The site on this DUF2007 domain-containing protein from Bacteroidota posed a mixed chemical problem. Aliphatic and aromatic side chains on its helices lay among acidic and basic ones, beside a strand offering backbone hydrogen bonds. A binder had to cover the nonpolar surface while leaving polar groups either paired or solvated.

Target sequence: MKDNWVKIYSSVDFYKVEITQAVLKDQEIESVILNKRDSTYLFGEVELYVATDNVLKSKQIISNNDL

Starting antibody Fv: VH: EVQLVESGGGLVQPGGSLRLSCAASGFTFRYSIMNWVRQAPGKGLEWVGEIIKVEDTITTHYAESVKGRFTISRDDSKNSLYLQMNSLKTEDTAVYYCAREKAHINDDGSATSSLDPWGQGTTVTVSS VL: DIVMTQTPLSLSVTPGQPASISCKSSQSLVDSSGNAYLNWVLQKPGQSPQRLIYEASNRSSGVPDRFSGSGSGTDFTLKISRVEAEDVGVYYCMQTLGLITFGQGTKLEIK

The two are predicted to dock like this:
Amino acid sequence: MKDNWVKIYSSVDFYKVEITQAVLKDQEIESVILNKRDSTYLFGEVELYVATDNVLKSKQIISNNDL
Amino acid sequence: EVQLVESGGGLVQPGGSLRLSCAASGFTFRYSIMNWVRQAPGKGLEWVGEIIKVEDTITTHYAESVKGRFTISRDDSKNSLYLQMNSLKTEDTAVYYCAREKAHINDDGSATSSLDPWGQGTTVTVSS
Amino acid sequence: DIVMTQTPLSLSVTPGQPASISCKSSQSLVDSSGNAYLNWVLQKPGQSPQRLIYEASNRSSGVPDRFSGSGSGTDFTLKISRVEAEDVGVYYCMQTLGLITFGQGTKLEIK
Repeated sequence: MKDNWVKIYSSVDFYKVEITQAVLKDQEIESVILNKRDSTYLFGEVELYVATDNVLKSKQIISNNDL
Repeated sequence: EVQLVESGGGLVQPGGSLRLSCAASGFTFRYSIMNWVRQAPGKGLEWVGEIIKVEDTITTHYAESVKGRFTISRDDSKNSLYLQMNSLKTEDTAVYYCAREKAHINDDGSATSSLDPWGQGTTVTVSS
Repeated sequence: DIVMTQTPLSLSVTPGQPASISCKSSQSLVDSSGNAYLNWVLQKPGQSPQRLIYEASNRSSGVPDRFSGSGSGTDFTLKISRVEAEDVGVYYCMQTLGLITFGQGTKLEIK
């Protein structure tokens, strides 16, 4: 795995991040979810990362699908 | 053009059932969180529920006022959203809207949500 | 559930005069990135609701610049700098941080 992973999407809503990951998976783009949200105090966000080579393509897919 | 069109409203007696439909076009329906919102005559907007699909997993959430009586479903092959309403009460009388949850993505990749678009609504009247 | 409280519930305004609507939430609507999950929805007479303002201050396409939204945390305001006849309707604040909830609505009328 390359060391260069870039955050391209985040939300307080875990489902929106999961949907976005599923959409990228449909386009064969690997992504990683980091849940930085504290479930007790509801602080932080859920974050989605892709490899550097996939940043532009991922952002276009996200924009094209109103995610 | 993104469109939502509700149908299936009508007059029904208390205790009866009715199924509403919402036909979607102009966007990738299977990726969207969908919502039902209602408005009783002369009253404000009341959220009814949402349906979320992640791959093959469906999650639904409902307002307390309809929980156990209403069921939201979807058929992604038909770009259609449904609201099954059972055990109807007179207080369920309302115009029912479907609405798409839409993201706004900021420069840093963080996203917020709104409802856009809304359908034109379908009227449900529950009366003896 | 996040409770949304609007004031006033009714507003009668002379054409050309400003209007201001307050929305207060029972908890903060701002995430750690500083984004506000507060929306304004307008329902004109005889029409379905439509998005007016999203993320507290962003106007939807086609919304005149006399409409402005502001606020953070739990306190949000919608302002119309000069009310016109076409602005009549019911204005709702709405939050999308949790399960969606609406304010009671503010009916704007021309006097």

All structures and effects described here were computational predictions, and binding was never measured. Antibody residues carry the prefix H: (heavy chain) or L: (light chain), target residues carry none, and numbering is sequential along each chain. Each candidate was made from and compared with the reference, meaning the best design up to that point.

## Candidate 1

H:Ile52Asp, in CDR-H2, was strongly disfavored by the calculation. The isoleucine had rested against the helical residue Tyr15, whereas the mutant could not be placed reliably on the target. A short, charged side chain was probably a poor substitute for hydrocarbon beside this ring.

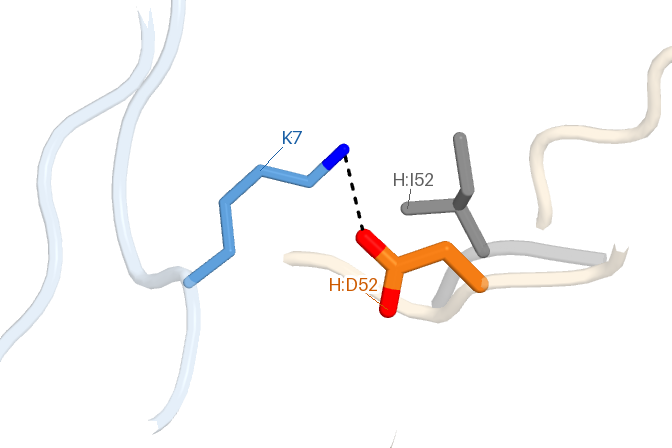
H:Ile52Asp with the previous binder superposed on the new pose, showing the old side chain in gray, the new one in orange and target Lys7 in blue. In every panel, a dashed line is a polar contact in that particular model; only those that persist from model to model count as bonds in the text.

## Candidate 2

The CDR-H3 mutation H:Gly109Asp left predicted binding essentially unchanged and was not kept. Aspartate preserved the main-chain hydrogen bond to Ser10, and added packing against Ile8 and a salt bridge to Lys59. H:Ile105, however, lost contact with Leu67, which may have offset these gains.

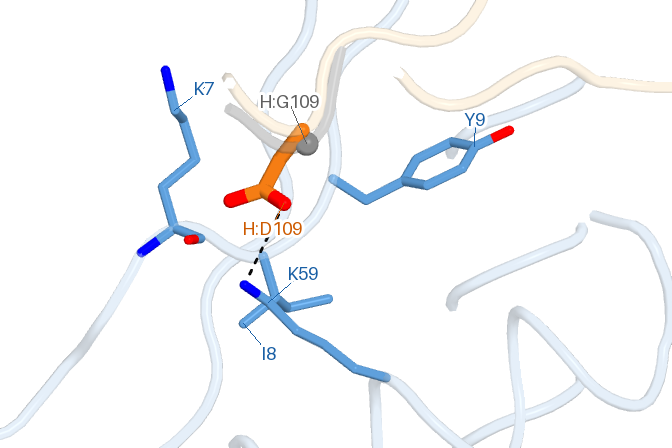
H:Gly109Asp with target Lys7, Ile8, Tyr9 and Lys59.

## Candidate 3

L:Ser32Arg, in CDR-L1, gave a poorer predicted binder. Serine had hydrogen-bonded to Glu45. Despite its complementary charge, arginine formed no salt bridge there and lay against Phe43 instead, suggesting that the short hydroxyl side chain better matched the distance to the carboxylate.

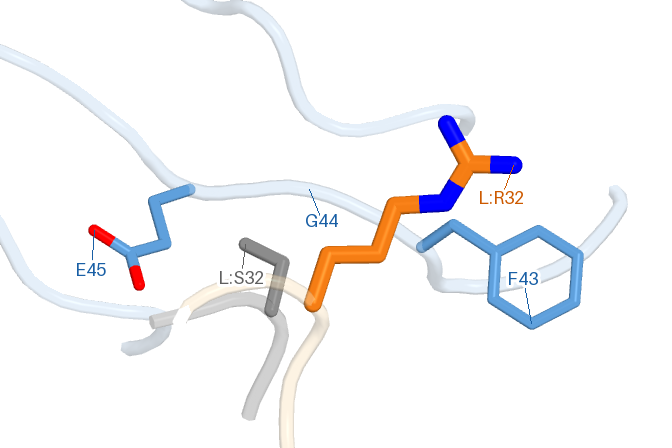
L:Ser32Arg with target Phe43, Gly44 and Glu45.

## Candidate 4

The calculation was indifferent to H:Gly109Tyr/L:Tyr37Ile, and the reference stood. H:Tyr109 kept the backbone bond to Ser10, packed against Lys7, Ile8 and Lys59, and hydrogen-bonded to Lys59. In CDR-L1, isoleucine took over the tyrosine's contact with Val12. H:Ile105 again lost Leu67. The added contacts brought no net benefit, although opposing effects of the two mutations could not be excluded.

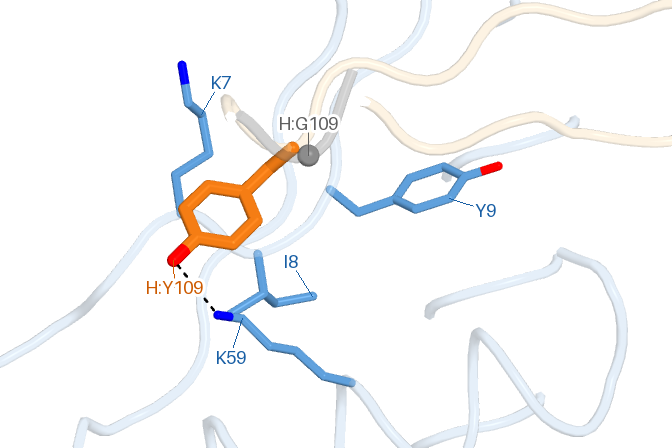
H:Gly109Tyr with target Lys7, Ile8, Tyr9 and Lys59.

## Candidate 5

L:Tyr37Val was disfavored by the calculation. Unlike tyrosine or isoleucine, valine made no persistent contact with Val12, plausibly because it was too short. Elsewhere, L:Ser32 gained contact with Gly44 and H:Ile105 parted from Leu67.

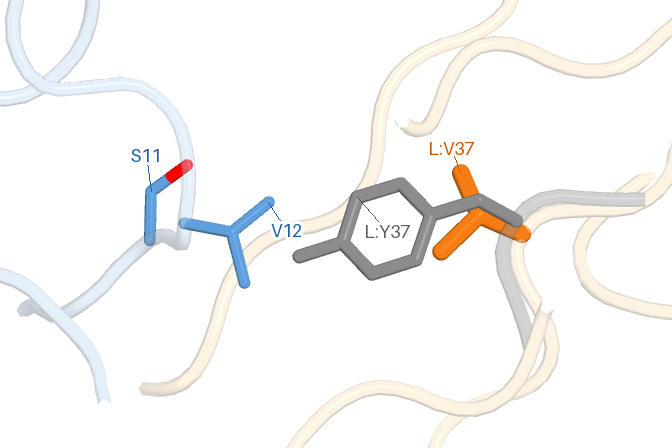
L:Tyr37Val with target Ser11 and Val12.

## Candidate 6

A poorer predicted binder resulted from H:Ser110Leu in CDR-H3. Serine had only grazed Ser10 and Glu45, while leucine packed against both. H:Glu101 gained a salt bridge to Lys16, but the backbone of L:Ser33 lost its hydrogen bond to Glu45. Added bulk may have disturbed the light chain's polar contacts with this glutamate.

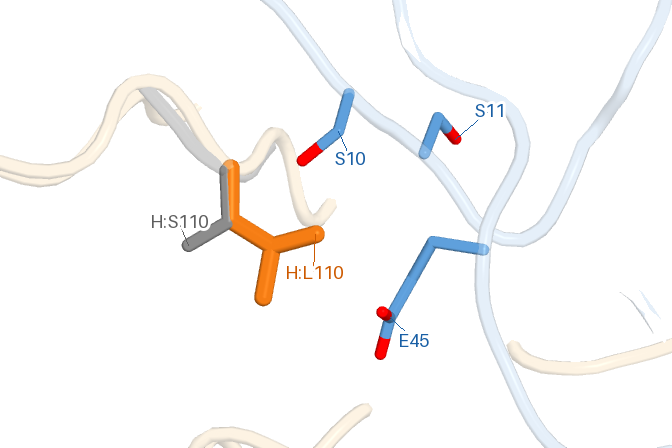
H:Ser110Leu with target Ser10, Ser11 and Glu45.

## Candidate 7

The calculation strongly disfavored H:Ile33Gly in CDR-H1. The isoleucine had packed against Ile19, and without it no dependable binding mode emerged. Glycine presumably left this nonpolar part of the helix uncovered and may also have loosened the antibody's backbone.

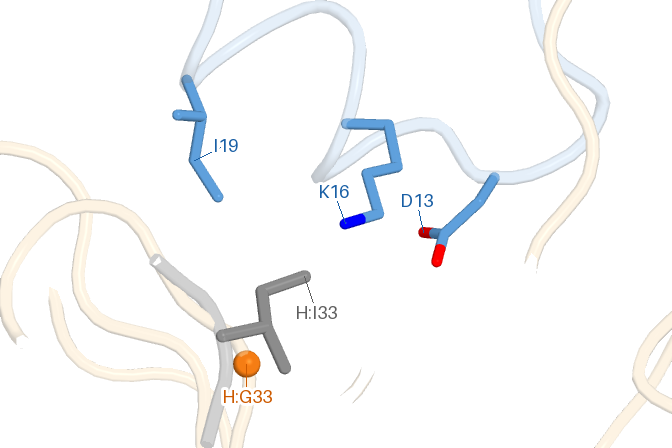
H:Ile33Gly with target Asp13, Lys16 and Ile19.

## Candidate 8

H:Lys53Ile, in CDR-H2, produced a far poorer predicted binder. Lysine had merely brushed Ile19, yet the mutant's position on the target became uncertain. Direct contacts did not explain so large an effect.

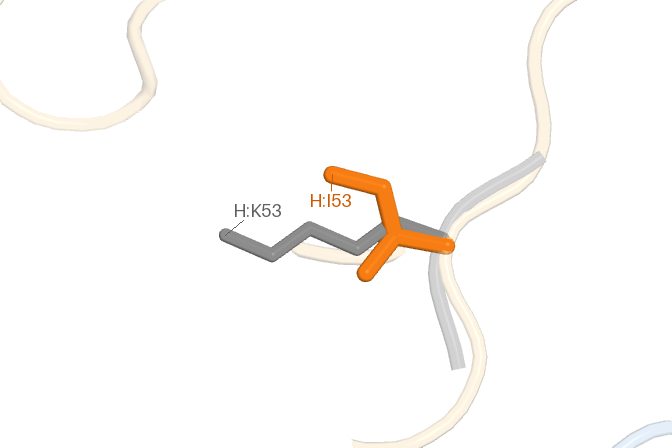
H:Lys53Ile with the previous binder superposed on the new pose and no target residue near enough to be drawn.

## Candidate 9

With H:Thr59Arg in CDR-H2, the Fv was a poorer predicted binder. Arginine retained the threonine's contact with Tyr15 and added a salt bridge to Glu18, so the contacts offered no reason for the decline. In general, an ion pair need not repay the cost of desolvating and ordering a long side chain.

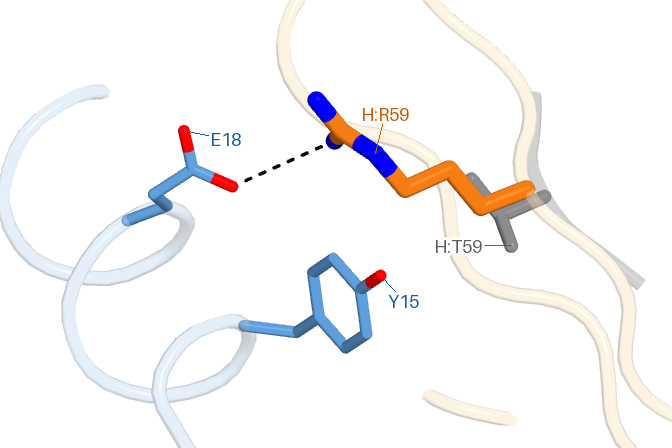
H:Thr59Arg with target Tyr15 and Glu18.

## Candidate 10

H:Ile105Tyr, in CDR-H3, was favored by the calculation and became the reference. Isoleucine had contacted Tyr9, Ile62 and Leu67. Tyrosine kept Tyr9 and Ile62, exchanged Leu67 for Ile8 and Lys59, and hydrogen-bonded to the Ile8 backbone. A ring tipped with a hydroxyl appeared well suited to this junction of strand and helix, where nonpolar surface adjoined polar main chain. Elsewhere, H:Lys102 gained a salt bridge to Asp66 and H:Tyr31 lost its hydrogen bond to Asp26.

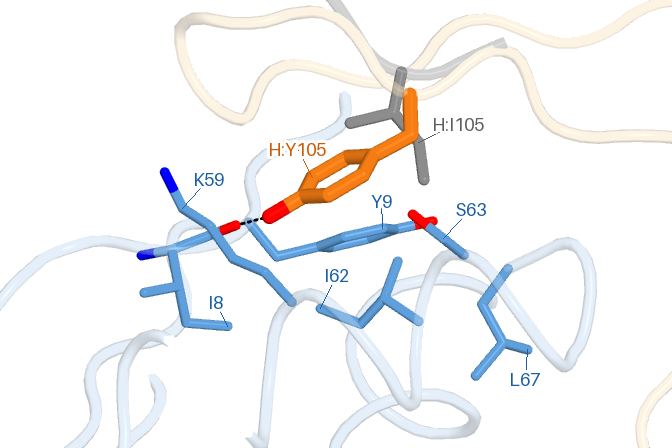
H:Ile105Tyr with target Ile8, Tyr9, Lys59, Ile62, Ser63 and Leu67.

## Candidate 11

H:Ile52Phe made a much poorer predicted binder. Phenylalanine still touched Tyr15 and also reached Ile19, while CDR-H1 gained polar contacts with Asp26 and Asn65. H:Glu101 also moved clear of the like-charged Asp13. However, H:Thr59 lost Tyr15, and the bridge from H:Lys102 to Asp66 broke. The larger ring may have shifted the fit around the helix, which together with the aspartate result suggested that both size and polarity mattered here.

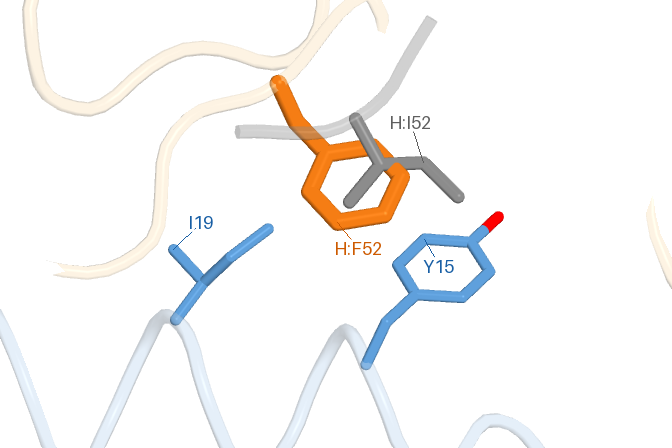
H:Ile52Phe with target Tyr15 and Ile19.

## Candidate 12

The calculation favored H:Arg100Lys/L:Tyr37His, and both mutations joined H:Ile105Tyr in the reference. In CDR-H3, lysine maintained the arginine's salt bridge to Asp66, while the light-chain histidine touched Val12 more lightly than tyrosine had. The new contacts arose elsewhere: salt bridges linked H:Arg30 to Asp26 and H:Glu101 to Lys16, and H:Tyr31 recovered its hydrogen bond to Asp26. The benefit may therefore have been indirect, and it could not be assigned to either mutation alone.

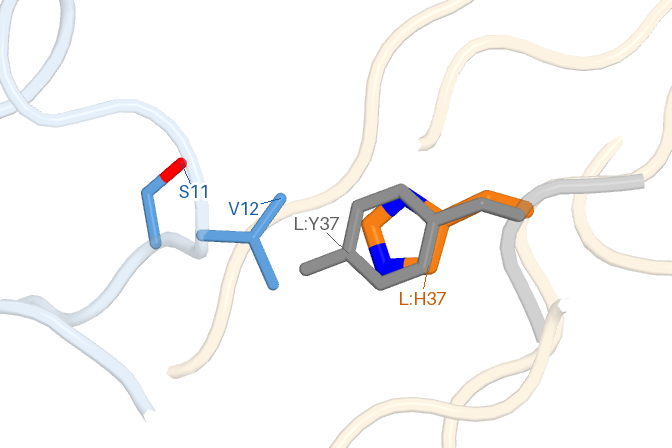
L:Tyr37His with target Ser11 and Val12.

## Candidate 13

H:Tyr105Gly was heavily disfavored by the calculation. Glycine kept neither the hydrogen bond to the Ile8 backbone nor the packing against Ile8, Tyr9, Lys59 and Ile62. This supported the interpretation of the tyrosine side chain as an anchor for CDR-H3.

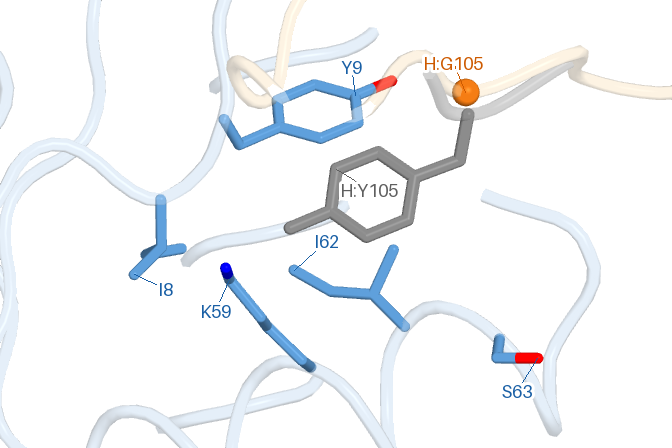
H:Tyr105Gly with target Ile8, Tyr9, Lys59, Ile62 and Ser63.

## Candidate 14

The combination H:Ile33His/L:Asp31Arg was a far poorer predicted binder. Histidine gave up the packing against Ile19 and only skimmed Asp13 and Lys16. In CDR-L1, arginine kept the Val12 contact and hydrogen-bonded to the Leu42 backbone, but traded one like-charged neighbor, Glu45, for another, Arg37. L:Ser32 also lost its bond to Glu45. Uncovering Ile19 was a plausible cause, given the glycine result at H:33, but either mutation could have contributed.

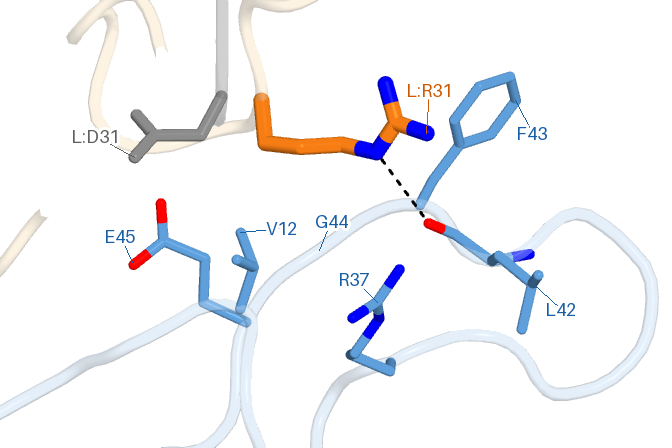
L:Asp31Arg with target Val12, Arg37, Leu42, Phe43, Gly44 and Glu45.

## Candidate 15

H:Ala103Gly, in CDR-H3, yielded a better predicted binder and was carried forward. The alanine's contact with Leu67 gave way to a hydrogen bond between the glycine and Asp66 backbones, although H:Lys102 lost its salt bridge to that aspartate. Removing the methyl group probably gave the main chain the room or flexibility to approach the target's C-terminal segment.

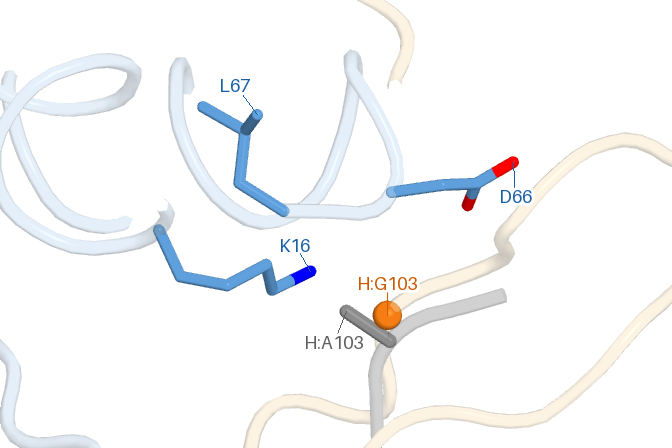
H:Ala103Gly with target Lys16, Asp66 and Leu67.

## Candidate 16

H:Arg30Tyr/H:Ser110Tyr was disfavored by the calculation. In CDR-H1, H:Tyr30 forfeited the salt bridge to Asp26 and found no stable partner. H:Tyr110 packed against Ser10 and Glu45, which serine had scarcely reached, and hydrogen-bonded to Lys7, but L:Ser32 lost its bond to Glu45. This echoed the disturbance seen with leucine at H:110, although the effects of the two mutations were not separated.

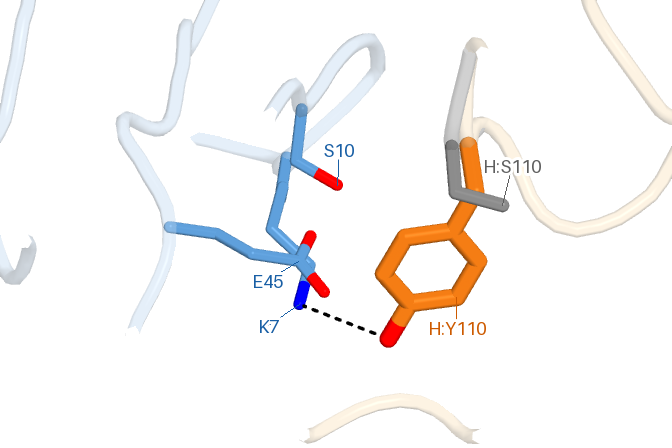
H:Ser110Tyr with target Lys7, Ser10 and Glu45.

## Final design and preferences of the site

The best design was candidate 15, which carried H:Arg100Lys/H:Ala103Gly/H:Ile105Tyr/L:Tyr37His. It was a far better predicted binder than the starting Fv, and its interface was modelled with confidence.

Final sequence: VH: EVQLVESGGGLVQPGGSLRLSCAASGFTFRYSIMNWVRQAPGKGLEWVGEIIKVEDTITTHYAESVKGRFTISRDDSKNSLYLQMNSLKTEDTAVYYCAKEKGHYNDDGSATSSLDPWGQGTTVTVSS VL: DIVMTQTPLSLSVTPGQPASISCKSSQSLVDSSGNAHLNWVLQKPGQSPQRLIYEASNRSSGVPDRFSGSGSGTDFTLKISRVEAEDVGVYYCMQTLGLITFGQGTKLEIK

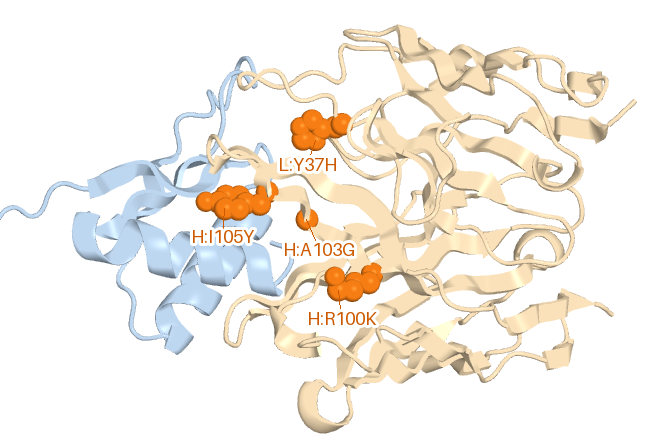
The final complex, with the target in pale blue, the binder in pale orange and the side chains that differ from the start as orange spheres.

On the helix bearing Tyr15 and Ile19, the predictions favored branched aliphatic side chains, namely isoleucine at H:52 and H:33. Between the strand and the helix bearing Lys59 and Ile62, they preferred tyrosine at H:105, which combined packing with a hydrogen bond. They also favored main-chain pairing by CDR-H3, from glycine at H:103 to Asp66, alongside the retained bonds from H:109 and H:111 to Ser10. Around these positions, the preferred design kept the small hydroxyl side chains of L:Ser32 and L:Ser33 at Glu45, a residue at L:37 long enough to reach Val12, and complementary charges in H:Arg30, H:Glu55 and H:Glu101 facing Asp26, Lys25 and Lys16, respectively.

The predictions argued against stripping the side chain from H:33 or H:105, placing an acid or a larger ring at H:52, adding bulk at H:110, and replacing H:Lys53 with isoleucine. Extra contacts alone were a poor guide, since larger residues at H:109 brought no net gain, and arginine at H:59 was disfavored even though it formed a salt bridge.